Shaping a minibinder for a bacterial carboxymuconolactone decarboxylase family protein

The target, a carboxymuconolactone decarboxylase family protein, has this sequence: MQTQTTPHTRLASRDVKKLAPGLYPAVVALGDAAEAASLNEALIALVNLRVSQINGCAYCVQMHMTDGLKLGVPPEKLTLVVTWREAGIFSPREEAALAWAEELTLIAQHHVPDAAWEAARAEFTERELVGLTAAINAINVWNRIAVSFRNAPEI

The starting binder, 64 residues long, has this one: GRRVSVYKQKMLEEALDALLNGDFDRDDLVYYEIAYELVRKNARDREFRRQFKDAADRMKAALA

The two are predicted to dock like this:
């Protein structure tokens, strides 16, 4: 069966930019602050993809899948990041970043317990963890904008 | 390595494309002024910066 879905966008990106022209630039600047920590770009792509899956942002899932491929992330890592705890193919540093990303994204569930902090600090310096935190916050904001305004993926 | 986030790159490329195609009106002015500031501060590609500046200047003249 072939179906055409009618776009259900609440506010298109063009309209958001007109209504609040500083919004997207502010989130870009937050992401720029994360880049100061010089974290590996492939690691950040995995984090962005996982956070986008948790938040159910189709627009961002597609974007970060494409970005990961362009960065040379193996397709199997991109496919399996949704089950990273069980997959057995992620490095300790990747697992620590993904765990931190999940705790911050689901912050109301556990309020980022001491064990999560200790696990993150085992793999990241304070500078790196602040930068990773900024990157996670930025992707969460992008997800919220896209999901709340129903911005469909560009296919 | 890539130095620009995927969101920043997409924002700036879409902005340039809209400017080049004349796809703007007066309500777009503030957004494109902010985008040009990002290009000036962050874009490493001299040709991209030049194209963006020229297109933004044409937009300002067209809407003046």
């Amino acid at each position: 069966m072939q179906t055409q879905t009618t776009p259900h966008t609440r506010l298109a990106s063009r309209d958001v930019k007109k209504l609040a022209p500083g919004l997207y630039p502010a989130v870009v600047a937050l992401g720029d602050a994360a880049e100061a920590a010089s974290l590996n770009e492939a690691l950040i792509a995995l984090v962005n993809l996982r956070v986008s899956q948790i938040n159910g942002c189709a627009y961002c899932v597609q974007m970060h899948m494409t970005d990961g491929l362009k960065l040379g992330v193996p397709p199997e890592k991109l496919t399996l990041v949704v089950t990273w705890r069980e997959a057995g193919i992620f490095s300790p540093r990747e697992e620590a970043a993904l765990a931190w990303a999940e705790e911050l994204t689901l912050i109301a569930q556990h309020h980022v317990p001491d064990a999560a902090w200790e696990a993150a600090r085992a793999e990241f310096t304070e500078r790196e963890l602040v930068g990773l935190t900024a990157a996670i916050n930025a992707i969460n904001v992008w997800n919220r904008i896209a999901v709340s305004f129903r911005n469909a993926p560009e296919i | 390595g890539r130095r620009v986030s995927v969101y920043k790159q997409k924002m700036l490329e879409e902005a340039l494309d809209a400017l080049l195609n004349g796809d703007f009106d007066r309500d777009d002015l503030v957004y494109y002024e902010i985008a040009y500031e990002l290009v000036r501060k962050n874009a490493r590609d001299r040709e991209f910066r030049r194209q963006f500046k020229d297109a933004a200047d044409r937009m300002k003249a067209a809407l003046a």

The site is largely helical. The binder's first helix lies against target Pro25, Val28 and Met63, with charged residues around them. Its second helix covers target Pro21, while aspartates in and just after the connecting loop pair with target Arg14 and Lys18. The structures and binding effects described here may be plausible, but all are computed, not measured. Substitutions are always in the binder, and each variant is compared with the working design, the best one so far.

The first variant has threonine in place of Val6, glutamate in place of Lys10 and tyrosine in place of Phe24, and is predicted to bind more weakly. Thr6 and Glu10 gain hydrogen bonds to target Asp67 and Tyr59, respectively, but the salt bridge from position 10 to target Glu154 disappears. A carboxylate probably sits poorly among these acidic neighbours.

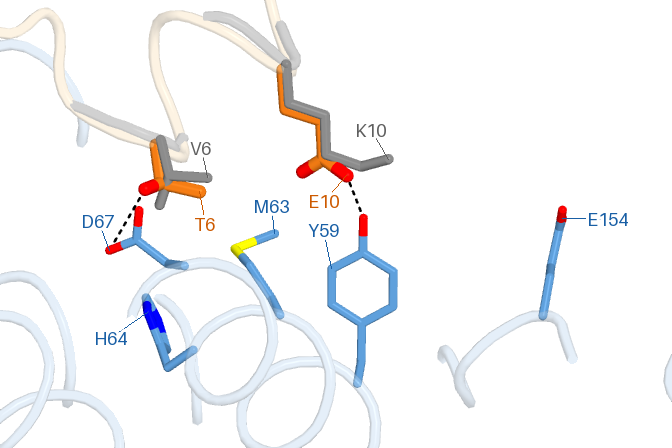
Glutamate in place of Lys10 and threonine in place of Val6, old side chains gray and new ones orange, with target Tyr59, Met63, Asp67 and Glu154 in blue. Here and below, any dashes link polar atoms that lie close in one sampled model; some don't hold up in repeat predictions, and the text doesn't count them.

Tyrosine in place of Arg2, asparagine in place of Arg3 and glutamine in place of Val6 are together predicted to impair binding. Tyr2 and Asn3 form hydrogen bonds with target Glu41, and Gln6 trades target Met63 for Asp67. The arginines had little direct contact, but their charge may suit this acidic stretch.

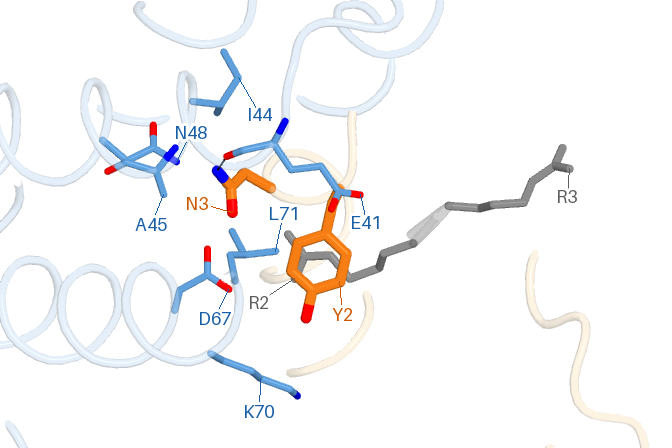
Asparagine in place of Arg3 and tyrosine in place of Arg2 near target Glu41 and Ile44, with the old binder superimposed on the new pose.

With isoleucine in place of Val6, alanine in place of Tyr7 and proline in place of Val30, predicted binding is essentially unchanged, and the starting design stays. Tyr7 touched target Met63, His64, Ile139 and Trp142, whereas alanine reaches only Trp142. Either the ring contributes less than it appears to, or another change, such as Ile6 reaching target Asp67, compensates.

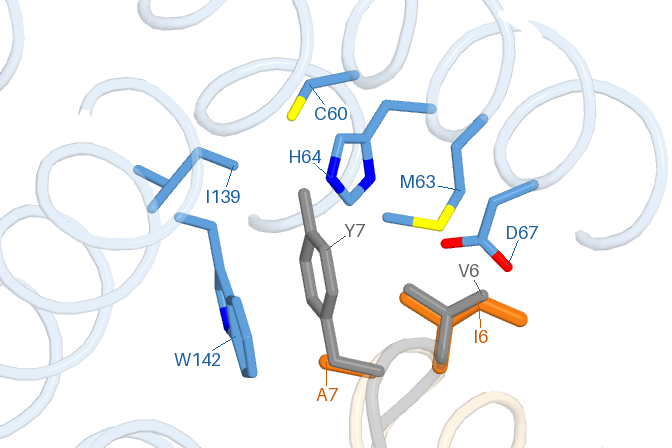
Alanine in place of Tyr7 and isoleucine in place of Val6, with target Met63, His64, Asp67 and Trp142.

Arginine in place of Glu14, glutamate in place of Asp23 and isoleucine in place of Val30 are predicted to impair binding severely. The binder can no longer be placed reliably. Glu14 and Asp23 had paired with target Lys17 and Arg14, so a positive charge facing that lysine is one suspect.

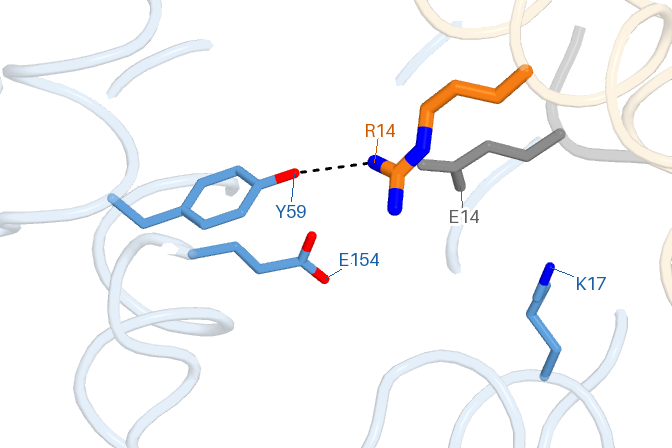
Arginine in place of Glu14, with target Lys17, Tyr59 and Glu154.

A variant with methionine in place of Lys8, arginine in place of Lys10 and glutamate in place of Asp28 is predicted to bind more tightly, and becomes the working design. Met8 keeps contact with target Val28 and gives up the salt bridge to target Asp32, which binder Arg2 takes over. Arg10 still lies on target Met63 but pairs with Asp67 instead of Glu154. The longer Glu28 keeps its bridge to target Arg14 and also rests against Lys18. Elsewhere, binder Arg3 engages target Glu35 and the Leu39 backbone, while binder Val6 and Tyr7 leave Met63. No single substitution can take the credit.

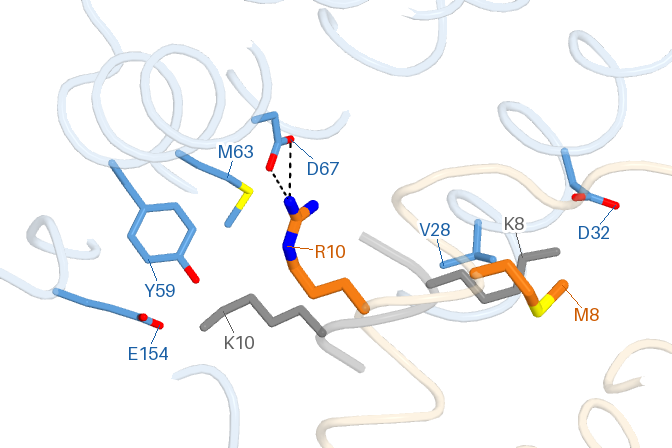
Arginine in place of Lys10 and methionine in place of Lys8, with target Val28, Asp32, Met63 and Asp67.

Lysine in place of Arg10 and aspartate in place of Glu28 give a variant predicted to bind much more weakly. Lys10 hydrogen-bonds to target Tyr59 and makes no bridge to Asp67, while Asp28 still pairs with target Arg14. Since Met8 remains, one or both of the reverted residues must matter here, and the contacts point more toward Arg10.

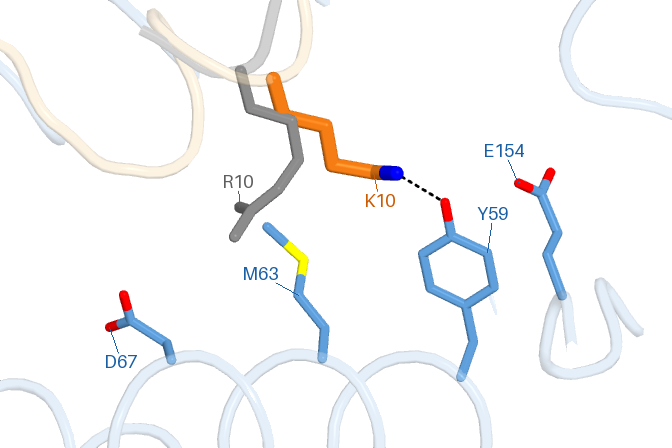
Lysine in place of Arg10, with target Tyr59, Met63, Asp67 and Glu154.

Histidine in place of Arg10, with asparagine in place of Asp27, is predicted to impair binding. Contacts with target Met63 and Lys18 survive, but the bridge to Asp67 goes, as do those made by binder Arg2 and Arg3. Histidine, shorter and mostly neutral, is probably a poor stand-in for arginine.

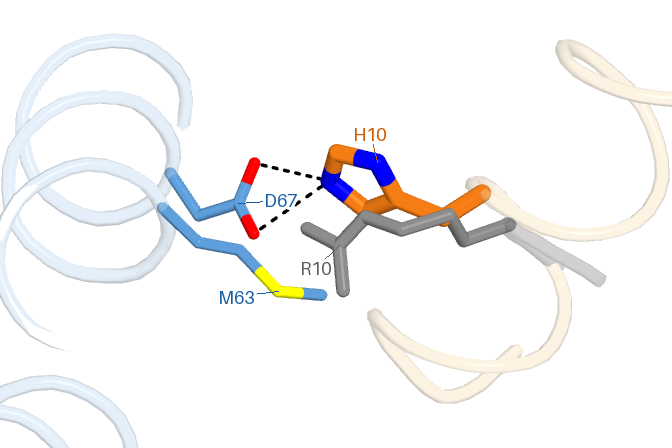
Histidine in place of Arg10, with target Met63 and Asp67.

With methionine in place of Ser5, arginine in place of Glu28 and asparagine in place of Tyr31, the binder is predicted to bind far more weakly. No trustworthy complex emerges, so only the old contacts offer clues. Ser5 sat against target Asp32 and Glu35, Glu28 paired with target Arg14, and Tyr31 covered target Lys17, Pro21 and Pro25. Any of these patches could be at fault.

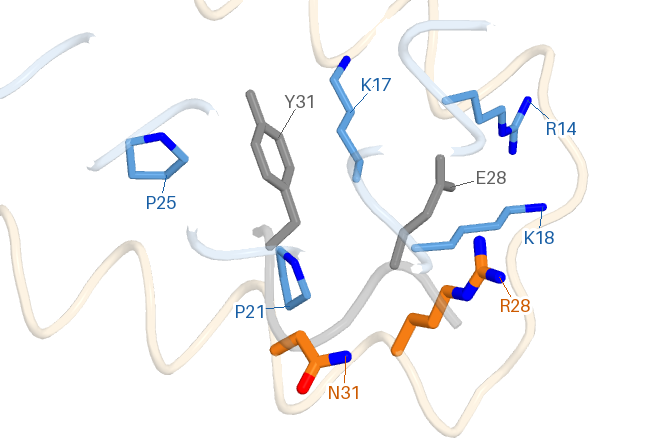
Asparagine in place of Tyr31 and arginine in place of Glu28, overlaid on the earlier pose, with target Arg14, Lys17, Lys18 and Pro21.

Serine in place of Asp25, arginine in place of Glu28 and phenylalanine in place of Tyr31 are predicted to impair binding greatly. The binding mode is again uncertain, although position 31 keeps a ring. Removing two acids and adding an arginine beside target Arg14 and Lys18 plausibly turns attraction into repulsion.

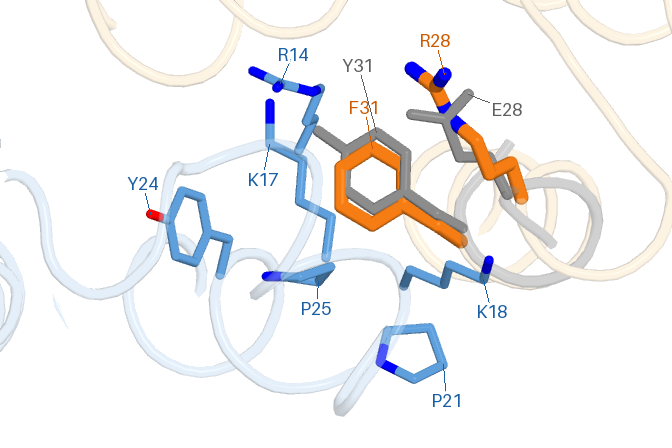
Phenylalanine in place of Tyr31 and arginine in place of Glu28, with target Arg14, Lys18, Pro21 and Pro25.

Isoleucine in place of Val6 and valine in place of Ala35 are predicted to improve binding, and both enter the working design. The contacts do not explain the gain: before and after, position 6 only grazes target Asp67, and position 35 has no lasting contact with the target.

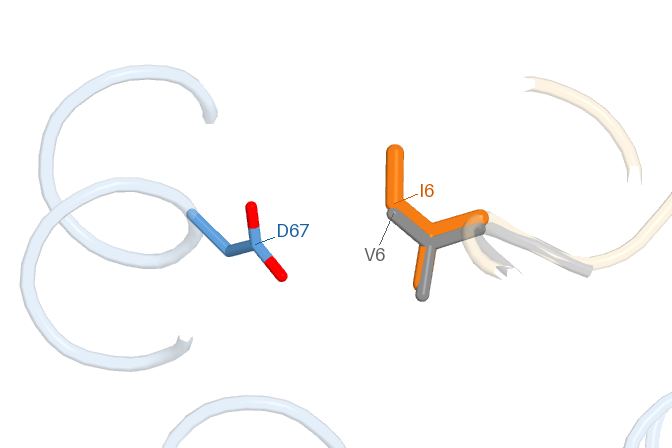
Isoleucine in place of Val6, with target Asp67.

The next variant has lysine in place of Arg10, aspartate in place of Glu28 and isoleucine in place of Arg40, and is predicted to bind more weakly. Position 40 stays out of the interface. Lys10 again fails to pair with target Asp67, and a new bridge from binder Asp25 to target Arg14 apparently does not make up for it.

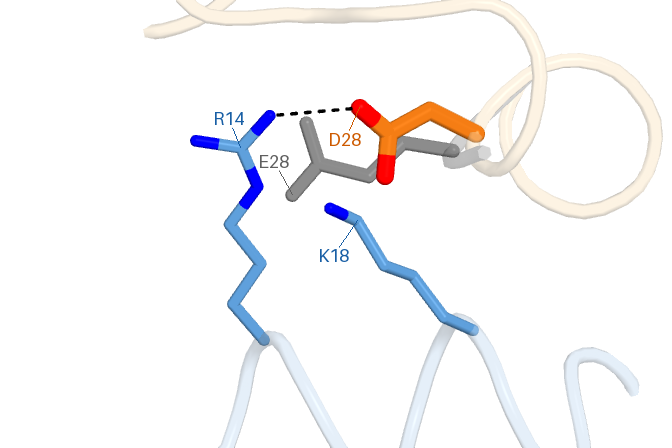
Aspartate in place of Glu28, with target Arg14 and Lys18.

Alanine in place of Tyr7, proline in place of Val30 and methionine in place of Leu38 are predicted to improve binding, and all three are carried forward. Ala7 gives up the tyrosine's contacts with target Asn48, His64 and Trp142, and Pro30 sits on target Pro21 as valine did. Where Leu38 only brushed target Pro25, Met38 lies across Pro25 and Val28, and binder Ile6 now meets target Leu71. Ala7 and Pro30 appeared earlier in a neutral variant, which suggests that methionine's reach helps, though the background has also changed.

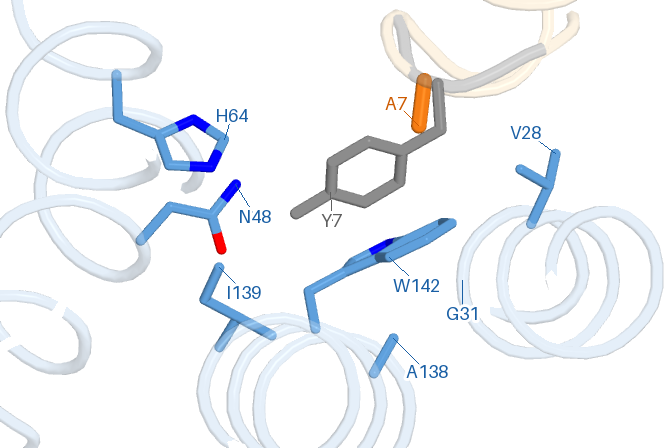
Alanine in place of Tyr7, with target Val28, Asn48, His64 and Trp142.

With valine in place of Ile6, histidine in place of Arg10 and leucine in place of Phe24, the design is predicted to bind much more weakly. Val6 loses target Leu71, His10 offers target Asp67 a hydrogen bond instead of a salt bridge, and Leu24 loses a glancing contact with target Arg14. This is consistent with a preference for arginine at position 10.

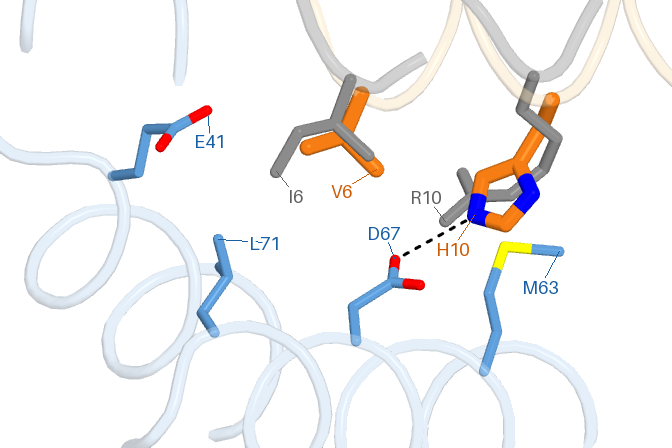
Histidine in place of Arg10 and valine in place of Ile6, with target Met63, Asp67 and Leu71.

Valine in place of Asp23, methionine in place of Asp27 and leucine in place of Pro30 are predicted to impair binding sharply. The variant has no dependable placement. The two aspartates had faced target Arg14 and Lys18, so stripping negative charge from that patch is a likely cause, though leucine could also crowd target Pro21.

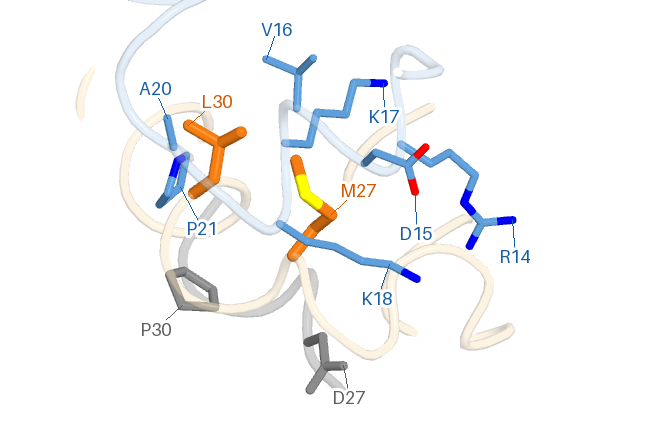
Leucine in place of Pro30 and methionine in place of Asp27, overlaid on the earlier pose, with target Arg14, Lys18 and Pro21.

A variant carrying valine in place of Ile6, phenylalanine in place of Met8 and aspartate in place of Glu28 is predicted to bind more weakly. Phe8 touches target Val28 and Asp32 as methionine did, and Asp28 keeps the glutamate's partners. The cost may lie in position 6 leaving target Leu71, or in binder Ser5 fitting less closely against Asp32.

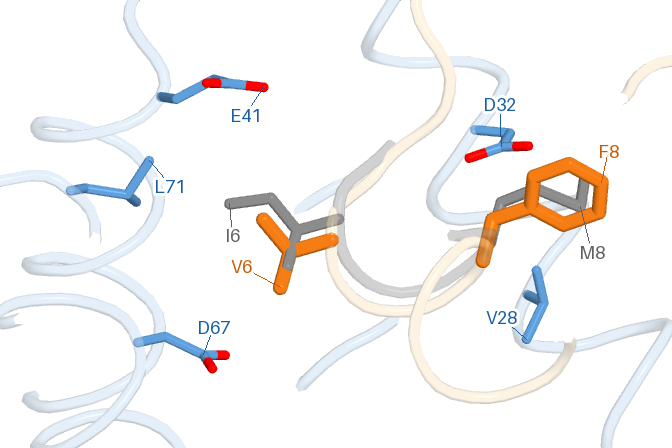
Phenylalanine in place of Met8 and valine in place of Ile6, with target Val28, Asp32, Asp67 and Leu71.

Glutamate in place of Arg3, tyrosine in place of Asp27 and leucine in place of Tyr31 are predicted to impair binding heavily. The complex is too uncertain for new contacts to be read. Glu3 would bring an acid toward target Glu35 and Glu41, while the other substitutions remove an acid beside target Lys18 and the ring over target Pro21 and Pro25.

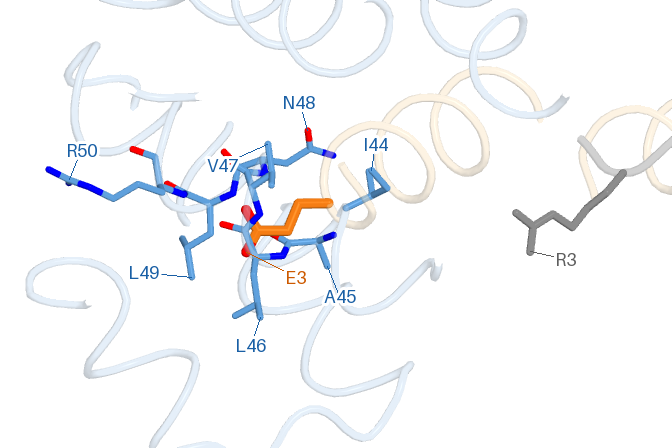
Glutamate in place of Arg3, overlaid on the earlier pose, with target Ile44, Ala45 and Asn48.

With tryptophan in place of Arg3, isoleucine in place of Ser5 and tyrosine in place of Asp25, the binder is predicted to bind far more weakly. Trp3 finds target Gly31, Ile44 and Ala135, but the bridge to Glu35 is lost. Target Asp32 loses its hydrogen bonds from position 5 and its bridge from binder Arg2. Tyr25 gives up target Lys18, which pairs with binder Asp27 instead. The new nonpolar contact seems a poor exchange for the polar network.

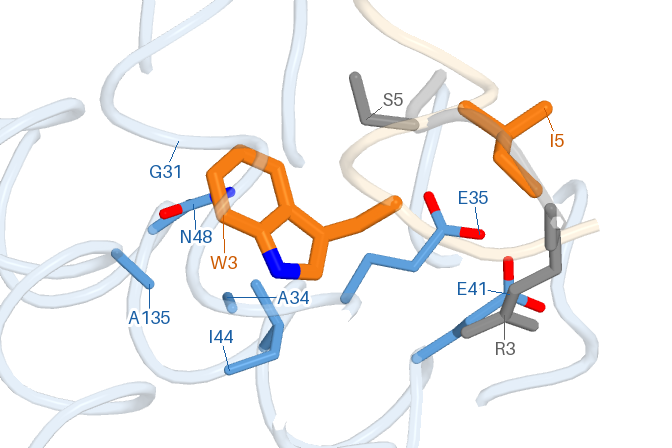
Tryptophan in place of Arg3 and isoleucine in place of Ser5 near target Gly31, Glu35, Ile44 and Ala135, with the old binder superimposed on the new pose.

Tyrosine in place of Arg3, glutamate in place of Met8 and isoleucine in place of Met38 are predicted to impair binding. Each has a plausible cost. Tyr3 cannot form the salt bridge to target Glu35, Glu8 puts a negative charge next to target Asp32, and the shorter Ile38 loses target Val28 and scarcely reaches Pro25.

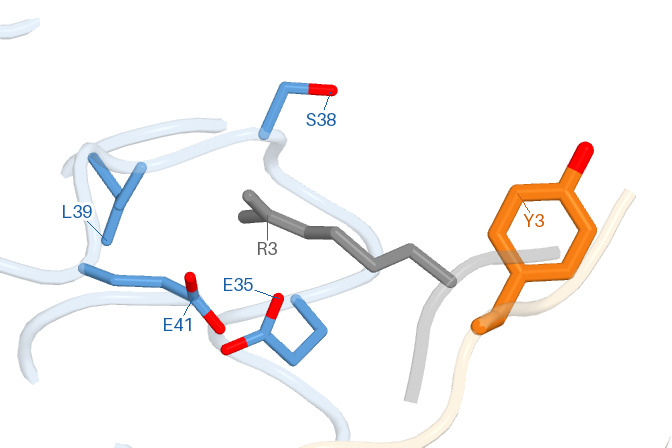
Tyrosine in place of Arg3, with target Glu35, Ser38, Leu39 and Glu41.

The best design overall carries Ile6, Ala7, Met8, Arg10, Glu28, Pro30, Val35 and Met38. It is predicted to bind far more tightly than the starting design, through a confidently modelled interface. Its sequence is: GRRVSIAMQRMLEEALDALLNGDFDRDELPYYEIVYEMVRKNARDREFRRQFKDAADRMKAALA

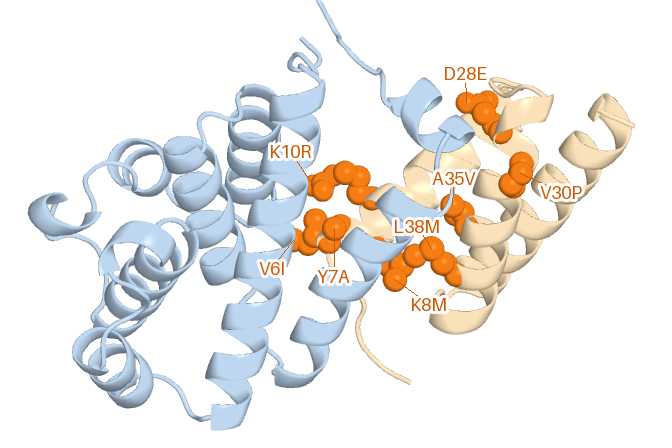
The whole final complex, with the target pale blue, the binder pale orange and the side chains that differ from the start as orange spheres.

The predictions favor a binder that matches two oppositely charged regions of the target and covers the nonpolar strip between them, although the role of each residue is inferred from substitutions made in groups. On the acidic side, they favor arginines at binder positions 2, 3 and 10, paired with target Asp32, Glu35 and Asp67, and a small hydrogen-bonding serine at 5. Facing target Arg14 and Lys18, they favor acids at 23, 25, 27 and 28, with glutamate preferred at 28. In between, binder Met8, Met11, Pro30, Tyr31, Ile34 and Met38 supply nonpolar surface for target Pro21, Pro25 and Val28. Binder Ile6 reaches target Leu71, and position 7 needs no large ring.

The changes to avoid, by the same predictions, are acids at binder positions 3, 8 or 10, arginine at 14 or 28, lysine or histidine in place of Arg10, and bulky uncharged residues in place of those that pair with the target's charges.